# Nanobody mutations at the surface of holo-[acyl-carrier-protein] synthase

Target, holo-[acyl-carrier-protein] synthase from Bacillota: MIFGIGTDIFLMSRIAKQAISDGDPFIMRSYTEKERKESKNHNNLEIYYATRFSAKEAVYKSISKIGLEFRPEEIEILCDLDGCPRVFLYGKTEQALSQKTSKKYAVFISISYDTEYCSTFAVAEIF

Starting nanobody (VHH): QVQLVESGGGLVQPGRSLRLSCAASGYTISNSINAWYRQAPGKQRELVASIFSFGSTYYADSVKGRFTISRDNGKNTVYLQMNSLKPEDTAVYYCNVGFLRYWGQGTQVTVSS

Predicted complex (target, then binder):
């Protein structure tokens, strides 16, 4: 059963390249270590960080009705071996969703972008 | 051109309150992430609070329950209400809008008896 859906449109130039390079506290706090490591293999850091932040917002919107605060560090977006983005939830975000769904949930995303904008879509499913 | 005008800093006694304001022009704050940072002498700049486009907020543990970030989209202004101020809150406070892109010049907050 679909529990919720979320979408986000993000102007990718909003992310300051300098903040990524300098390890700004917001970047360090909003992205997991694995995401920051994965970004080093991406040919465009601005696109990487923008698309993942937009995906985190889309995921949040798909589940926010449970009364959850947005904690982007708890919503991890990593690509599998086929290049498909996968969602991993942690901390208070994971605990709240697991409690509401009796741990029988899945969250899926899709990411698309052009030169200026990315679009992300998330579906939260319960069984 | 994006301009940020910060105000509301100053010298106050412990336990008092201040409200910081950051009025933006040339950029619409409602569609972005807005934040307050601070930097004390000899320390690294730290994120104090953030407000996201859909209104959710984030606070550093050291200020949680005492500080409130908000915004007025009609005035294109982001605020930091700082209650129960402590000497360790003494720092230069910086407004950030546009998801880390635009920064204010900073406003000094000094909490001392």
């Amino acid at each position: 059963m679909i529990f919720g859906i979320g979408t986000d449109i993000f102007l990718m130039s909003r992310i300051a390249k300098q903040a990524i390079s300098d390890g700004d506290p917001f970047i360090m706090r909003s992205y997991t270590e694995k995401e920051r490591k994965e970004s080093k293999n991406h040919n465009n850091l601005e696109i990487y960080y923008a698309t993942r932040f937009s995906a985190k917002e889309a995921v949040y919107k798909s589940i926010s009705k449970i009364g959850l605060e947005f904690r982007p560090e708890e919503i991890e977006i990593l690509c599998d071996l086929d290049g498909c983005p996968r969602v991993f939830l942690y901390g208070k975000t994971e605990q709240a969703l697991s409690q509401k769904t009796s741990k029988k949930y899945a969250v899926f995303i899709s990411i698309s972008y052009d030169t200026e904008y990315c679009s992300t879509f998330a579906v939260a499913e319960i069984f | 051109q994006v301009q940020l005008v910060e105000s509301g800093g100053g010298l106050v006694q412990p336990g008092r309150s201040l409200r910081l304001s950051c009025a933006a022009s040339g950029y619409t704050i409602s569609n972005s992430i807005n934040a307050w940072y601070r930097q004390a002498p000899g320390k690294q700049r730290e994120l104090v609070a953030s407000i996201f486009s859909f209104g959710s907020t984030y606070y550093a543990d050291s200020v949680k329950g005492r500080f409130t970030i908000s915004r007025d989209n009609g005035k294109n202004t982001v605020y930091l209400q700082m209650n129960s101020l402590k000497p360790e809150d003494t720092a230069v406070y910086y407004c950030n809008v546009g998801f880390l892109r635009y920064w204010g010049q900073g406003t000094q907050v000094t909490v001392s008896s």

The site is mostly helical, with contributions from loops. In the starting complex, the nanobody's Ile33, Leu47, Phe52, Phe99 and Leu100 gather around the target's Phe26, Phe53 and Phe70. Charged target residues border this aromatic patch: Arg14, Asp24, Arg29, Glu57 and Lys61. Numbering runs sequentially along each chain and follows no antibody scheme.

All structures and outcomes here are computed, and none has been checked by experiment. Each design makes one nanobody mutation in the current lead, the best design up to that point.

## 1. Phe52 to Lys

Phe52 to Lys, in CDR2, scores far below the starting design. The original ring lies against the target's Phe26, Phe53 and Phe70. The lysine variant yields no reliable model of the complex, so its contacts are unknown, but a charged amine is probably a poor partner for this nonpolar surface.

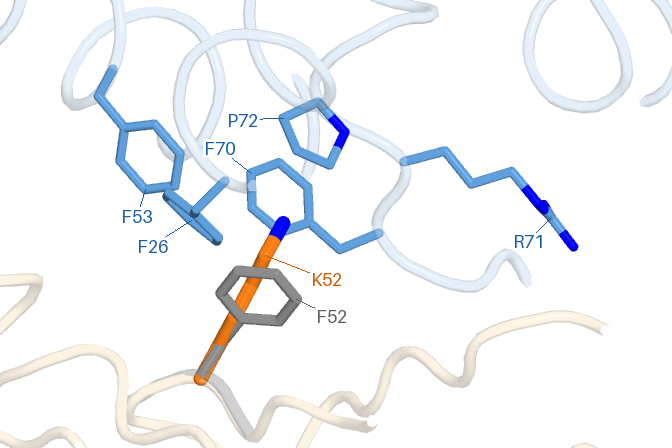
Phe52 to Lys overlaid on the earlier pose near target Phe26, Phe53 and Phe70, with the old side chain gray, the new one orange and target residues blue. Only one of the repeated predictions is pictured each time, with dashes for its possible hydrogen bonds; the description keeps to bonds found in a majority of the models.

## 2. Tyr58 to Asp

The calculation favors Tyr58 to Asp, which becomes the current lead. This CDR2 tyrosine rests against the target's Arg29 and hydrogen-bonds to it. Aspartate forms a salt bridge instead, likely a better use of the arginine's positive charge. CDR3 also shifts, with Phe99 leaving target Arg14 and Ile15 for Tyr49 and Ala50, so the bridge may not be the whole explanation.

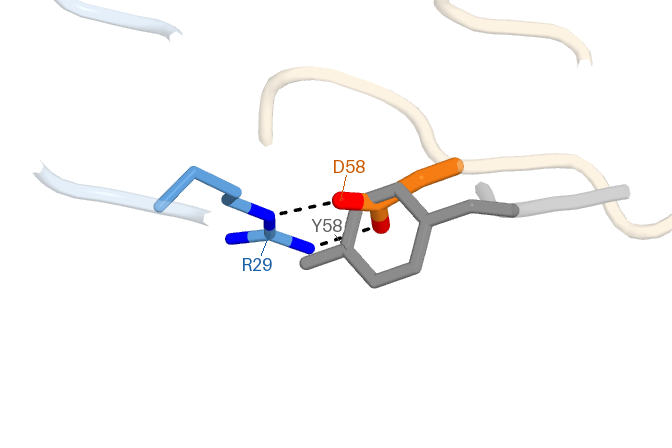
Tyr58 to Asp beside the target's Arg29.

## 3. Phe99 to Trp

Phe99 to Trp, in CDR3, is predicted to be harmful. Phenylalanine reaches the target's Phe26, Tyr49, Ala50 and Phe53, whereas tryptophan keeps only Phe26 and Phe53. The nanobody's neighboring Leu100 also loses target Ile20. The larger ring system may be unable to settle as deeply.

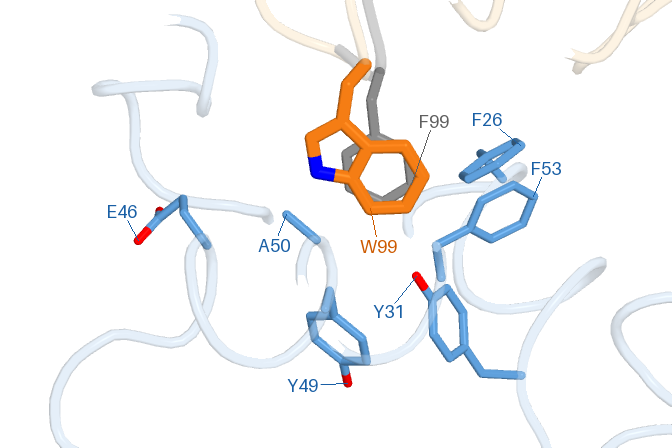
Phe99 to Trp among target Phe26, Tyr49, Ala50 and Phe53.

## 4. Asp58 to Glu

Asp58 to Glu scores far below the current lead. The salt bridge to target Arg29 survives, but the longer side chain brings its carboxylate close to the target's Glu73. Repulsion between the two acids plausibly contributes, as may the loss of the nanobody's Phe99 contacts with target Tyr49 and Ala50.

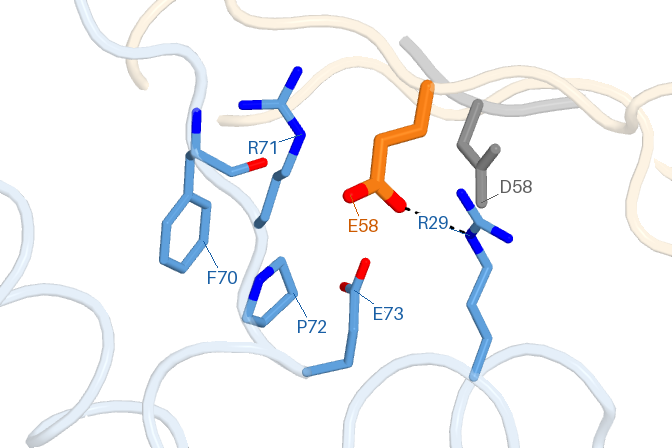
Asp58 to Glu with target Arg29 and Glu73.

## 5. Leu100 to Arg

Leu100 to Arg, in CDR3, is predicted to be neutral, and the current lead keeps leucine. That residue contacts target Ile20 and makes a backbone hydrogen bond to Gln18. Arginine trades these for a salt bridge with target Asp24, while the nanobody's Ile33 loses target Phe53 and its Phe52 loses Phe26. The new charge pair seems only to offset those losses.

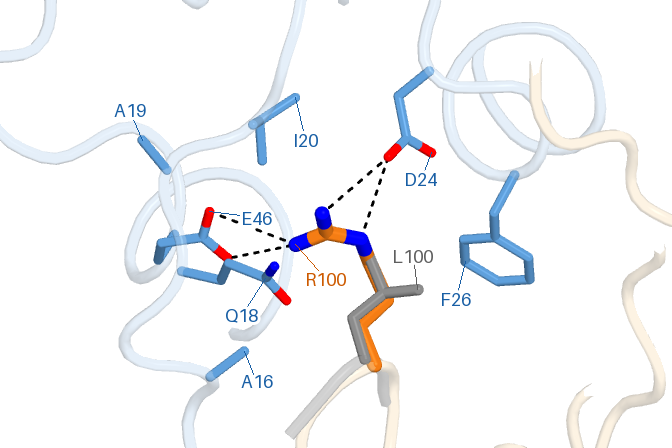
Leu100 to Arg near target Gln18, Ile20 and Asp24.

## 6. Ser56 to Ile

Ser56 to Ile, in CDR2, is disfavored by the calculation. Serine only grazes the target's Glu69 and Phe70. Isoleucine sits against Tyr60 and Phe70, and the nanobody's Tyr59 gains a backbone hydrogen bond to target Arg29. These apparent gains leave the decline unexplained.

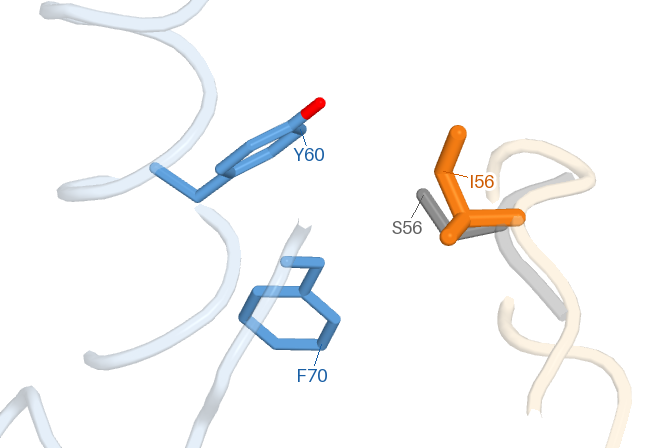
Ser56 to Ile near target Tyr60 and Phe70, with the earlier nanobody overlaid on the new pose.

## 7. Leu100 to Pro

Leu100 to Pro is far inferior by the score, and no dependable binding pose emerges. Proline restricts the backbone and has no amide hydrogen, so it may distort CDR3. Losing leucine's contacts with target Gln18 and Ile20 is unlikely to be enough, since arginine gives them up at no net cost.

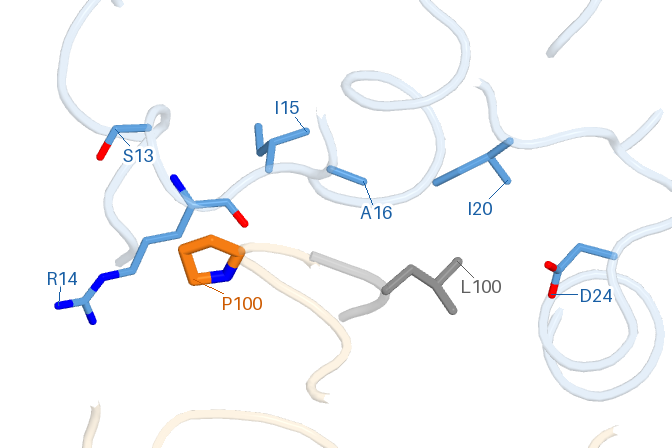
Leu100 to Pro overlaid on the earlier pose, near target Ala16, Ile20 and Asp24.

## 8. Leu100 to Thr

Leu100 to Thr scores above the current lead and replaces it, with Asp58 retained. Leucine's contacts with target Gln18 and Ile20 give way to threonine's with Ala19 and Phe26. In CDR2, Ser56 now meets target Phe70 and Thr57 makes a backbone hydrogen bond to target Glu69. The nanobody's Phe99 moves from target Tyr49 and Ala50 toward Ile15. The compact side chain may help by letting both loops reseat.

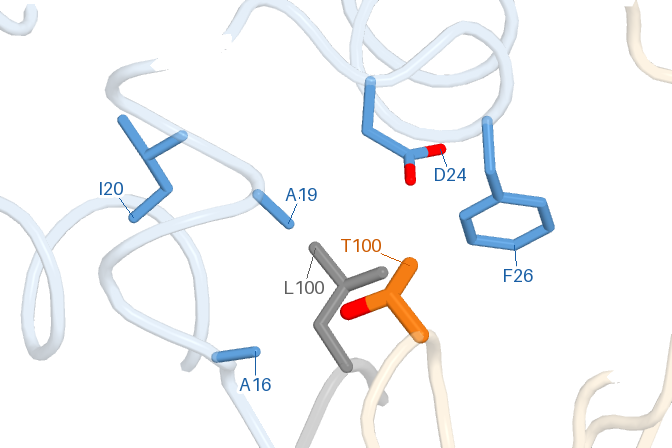
Leu100 to Thr near target Ala19, Ile20 and Phe26.

## 9. Phe99 to Trp

With Thr100 in place, Phe99 to Trp is predicted to be strongly deleterious. Phenylalanine here nestles among the target's Phe10, Ile15, Phe26 and Phe53, while the tryptophan variant cannot be placed with confidence. Tryptophan's decline in both backgrounds suggests that this space suits a single ring.

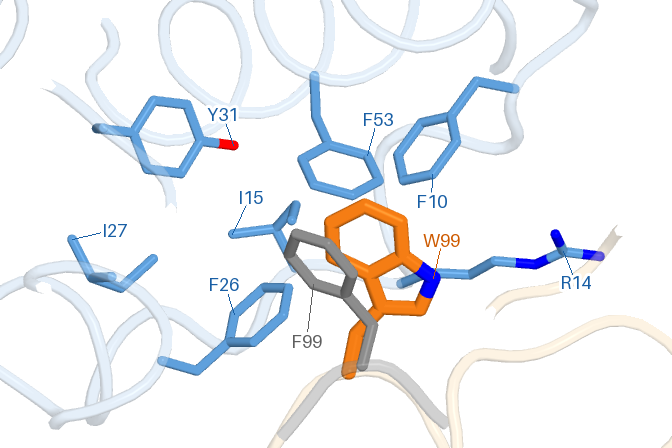
Phe99 to Trp among target Phe10, Ile15, Phe26 and Phe53.

## 10. Phe52 to Tyr

Phe52 to Tyr scores below the current lead. Both rings contact the target's Phe26, Phe53, Phe70 and Pro72, so the added hydroxyl may be paying a price for entering nonpolar surroundings without a partner. Elsewhere, the nanobody's Thr57 loses its backbone hydrogen bond to target Glu69, and Thr100 gains a hydrogen bond to the backbone of target Ala16.

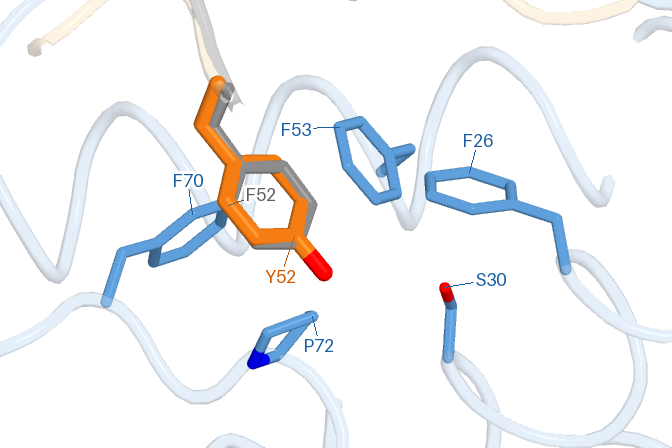
Phe52 to Tyr among target Phe26, Phe53, Phe70 and Pro72.

## 11. Asp58 to Lys

The calculation strongly disfavors Asp58 to Lys. The salt bridge to target Arg29 is replaced by one to target Glu73. The nanobody's Ser56 also loses hydrogen bonds to target Glu69 and the Phe70 backbone, and its Leu47 leaves target Pro25. The two bridges appear not to be interchangeable, perhaps because lysine brings positive charge toward Arg29 and unsettles CDR2.

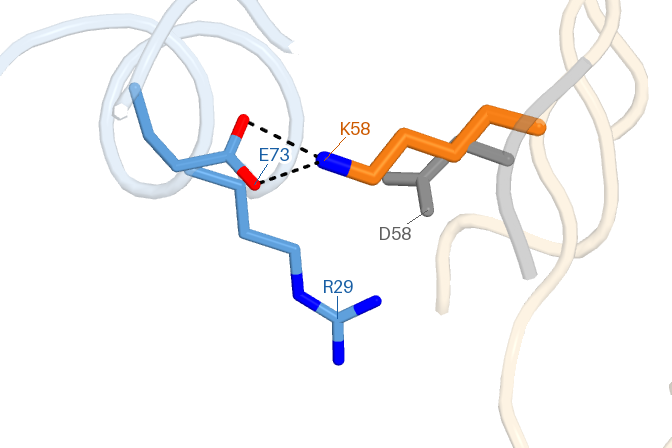
Asp58 to Lys with target Arg29 and Glu73.

## 12. Tyr59 to Lys

Tyr59 to Lys, in CDR2, is predicted to be very harmful. Either residue makes only marginal contact with target Arg29, so direct contacts do not account for the drop. The effect may be indirect: the nanobody's Ser56 and Thr57 lose their hydrogen bonds to target Glu69, and Thr100 leaves target Phe26. Tyrosine may help support the loop's shape.

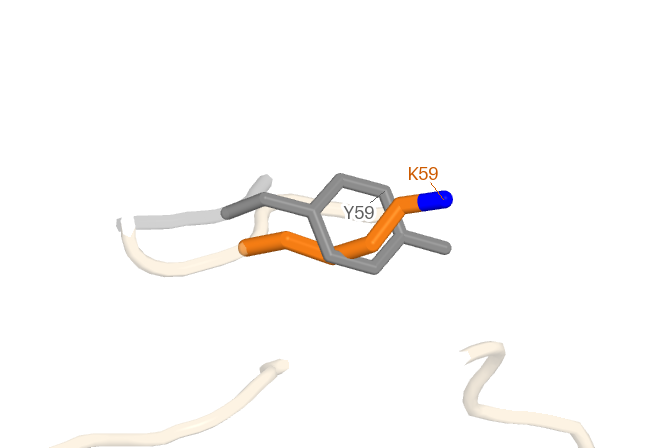
Tyr59 to Lys, with no target residue close enough to be drawn.

## 13. Phe52 to Leu

Phe52 to Leu scores far below the current lead, and the prediction gives no trustworthy pose. Leucine is hydrophobic, but it lacks the broad, flat face that phenylalanine presents to the target's Phe26, Phe53, Phe70 and Pro72. Nonpolar character alone seems insufficient.

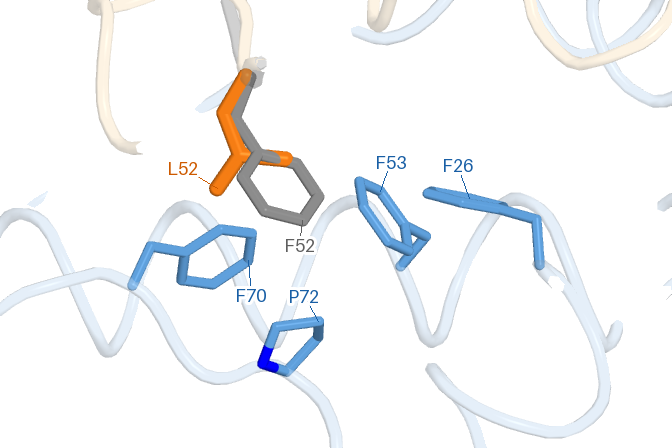
Phe52 to Leu overlaid on the earlier pose, among target Phe26, Phe53, Phe70 and Pro72.

## 14. Gly98 to Ile

Gly98 to Ile, in CDR3, is predicted to be beneficial and joins Asp58 and Thr100 in the current lead. Glycine only brushes target Arg14, whereas isoleucine lies against target Phe26, probably extending the hydrophobic core of the interface.

The nanobody's Phe99 gains a backbone-to-backbone hydrogen bond with target Ala16, its Ser53 gains a backbone hydrogen bond to target Glu57, and its Tyr27 meets target Arg14. The gains evidently outweigh the loss of hydrogen bonds from nanobody Tyr37 to target Asp24 and from Ser56 to target Glu69.

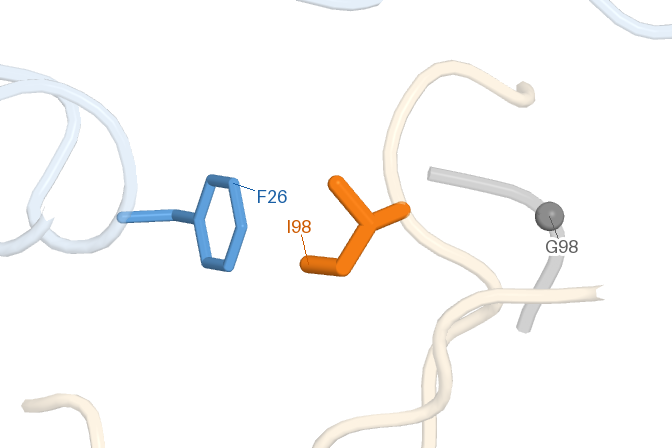
Gly98 to Ile beside target Phe26, with the earlier nanobody overlaid on the new pose.

## 15. Phe54 to Tyr

Phe54 to Tyr, in CDR2, scores about level with the current lead and is not kept. Phenylalanine lies along the target's Glu57, Tyr60, Lys61 and Phe70. Tyrosine contacts Asp8 and Lys61 and hydrogen-bonds to both, but gives up the other neighbors. Unlike at position 52, a hydroxyl finds polar partners here, which may explain the even exchange.

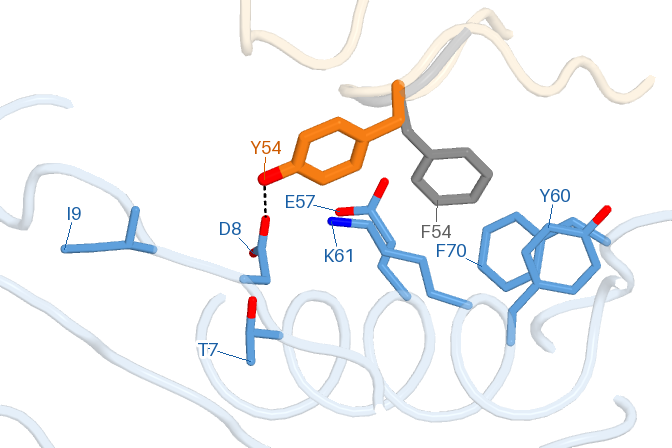
Phe54 to Tyr near target Asp8, Glu57, Tyr60, Lys61 and Phe70.

## 16. Phe52 to Lys

In the Ile98 background, Phe52 to Lys is heavily disfavored by the calculation. This time the complex can be modelled: lysine still reaches target Phe53 and Phe70 but loses Phe26. The nanobody's Ser53 also loses its backbone hydrogen bond to target Glu57. A flexible, charged chain apparently cannot stand in for the ring.

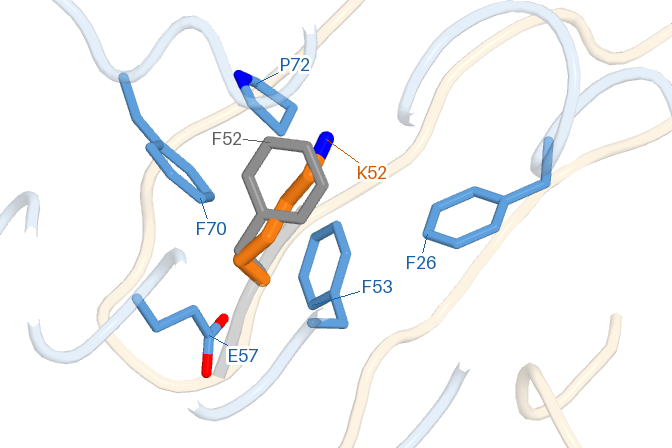
Phe52 to Lys among target Phe26, Phe53, Glu57 and Phe70.

## 17. Phe52 to Leu

On the same background, Phe52 to Leu is far inferior by the score. Leucine keeps the target's Phe26, Phe53 and Phe70 and adds Pro72. However, the nanobody's Ser53 loses its backbone bond to target Glu57, and framework Tyr37 and Leu47 lose target Pro25 and Arg29, respectively. New contacts appear elsewhere, including Arg101 with the target's Ser13 backbone. Touching the same aromatic neighbors is seemingly no substitute for matching their shape.

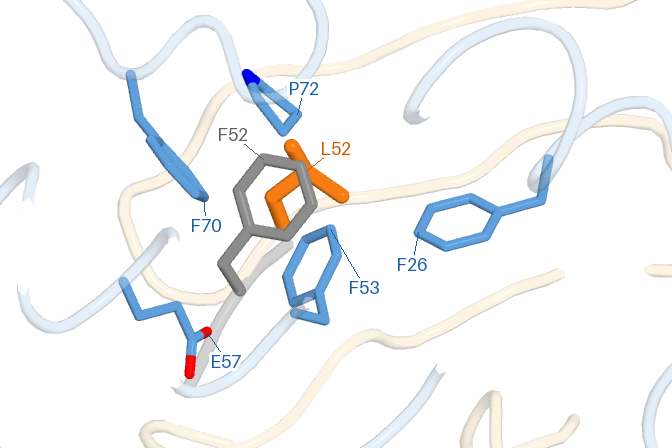
Phe52 to Leu among target Phe26, Phe53, Phe70 and Pro72.

## 18. Ser50 to Asn

Ser50 to Asn, in CDR2, is predicted to be deleterious. Serine scarcely reaches target Phe26, while asparagine presses against it and hydrogen-bonds to target Arg29. The nanobody's Ser53 loses its backbone hydrogen bond to target Glu57, so the larger polar group may be nudging CDR2 out of position.

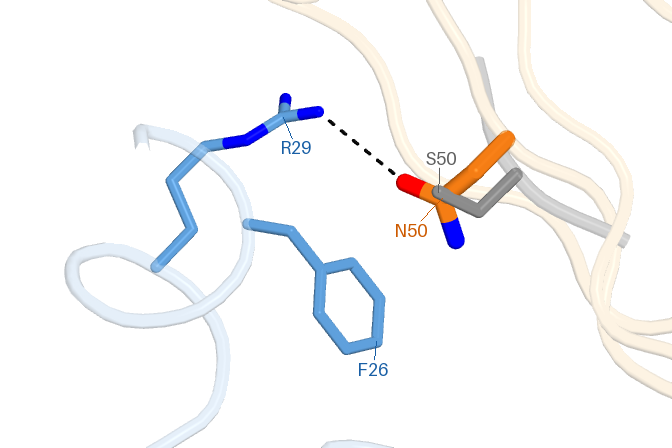
Ser50 to Asn beside target Phe26 and Arg29.

## 19. Asn31 to Tyr

Asn31 to Tyr, in CDR1, is predicted to be harmless but no help, so the current lead stands. Both side chains only skim the target's Arg14, which suggests that this position is now peripheral.

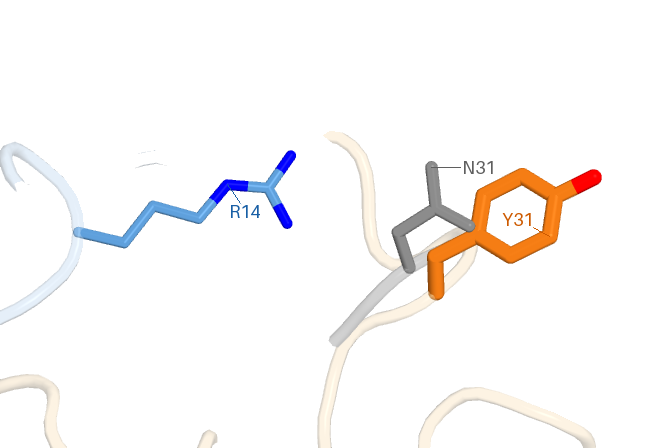
Asn31 to Tyr beside the target's Arg14.

## What the predictions favor

The best design carries Tyr58 to Asp, Gly98 to Ile and Leu100 to Thr. It scores far above the starting nanobody, and its interface is predicted with confidence.

Final nanobody: QVQLVESGGGLVQPGRSLRLSCAASGYTISNSINAWYRQAPGKQRELVASIFSFGSTDYADSVKGRFTISRDNGKNTVYLQMNSLKPEDTAVYYCNVIFTRYWGQGTQVTVSS

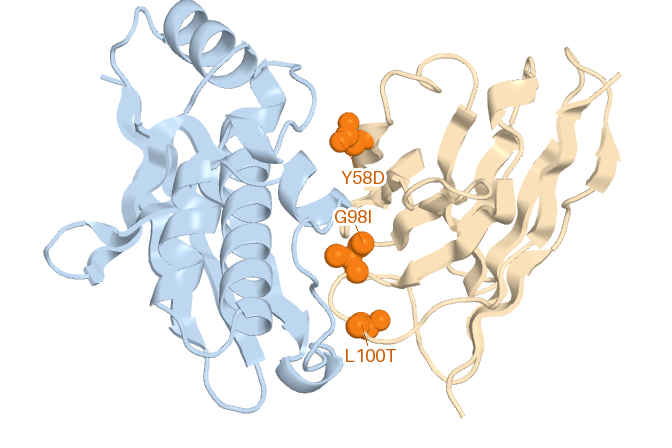
The whole final complex, with the target pale blue, the nanobody pale orange and the side chains that differ from the start as orange spheres.

Above all, the predictions favor well-fitted hydrophobic cover for the target's Phe26, Phe53 and Phe70. Nanobody position 52 spans all three and prefers phenylalanine to tyrosine, and by a wide margin to leucine or lysine. Position 99 prefers phenylalanine to tryptophan. Isoleucine at 98 adds cover on target Phe26, alongside the nanobody's Ile33 and Leu47, neither of which is varied here.

At the rim, the target's Arg29 is best met by a short acid at nanobody position 58. Glutamate there approaches target Glu73, and lysine pairs with Glu73 instead of Arg29; both score far lower. Position 100 does best with compact threonine, although its partners shift and it ends up against target Arg14. Arginine there matches leucine, while proline is strongly disfavored. Position 54 accepts either phenylalanine or tyrosine beside target Lys61, and position 31 tolerates tyrosine.

In CDR2, the calculations favor keeping serine at 50 and 56 and tyrosine at 59. Larger side chains at 50 and 56 add contacts yet score lower, so extra contacts alone are a poor guide to predicted binding on this target.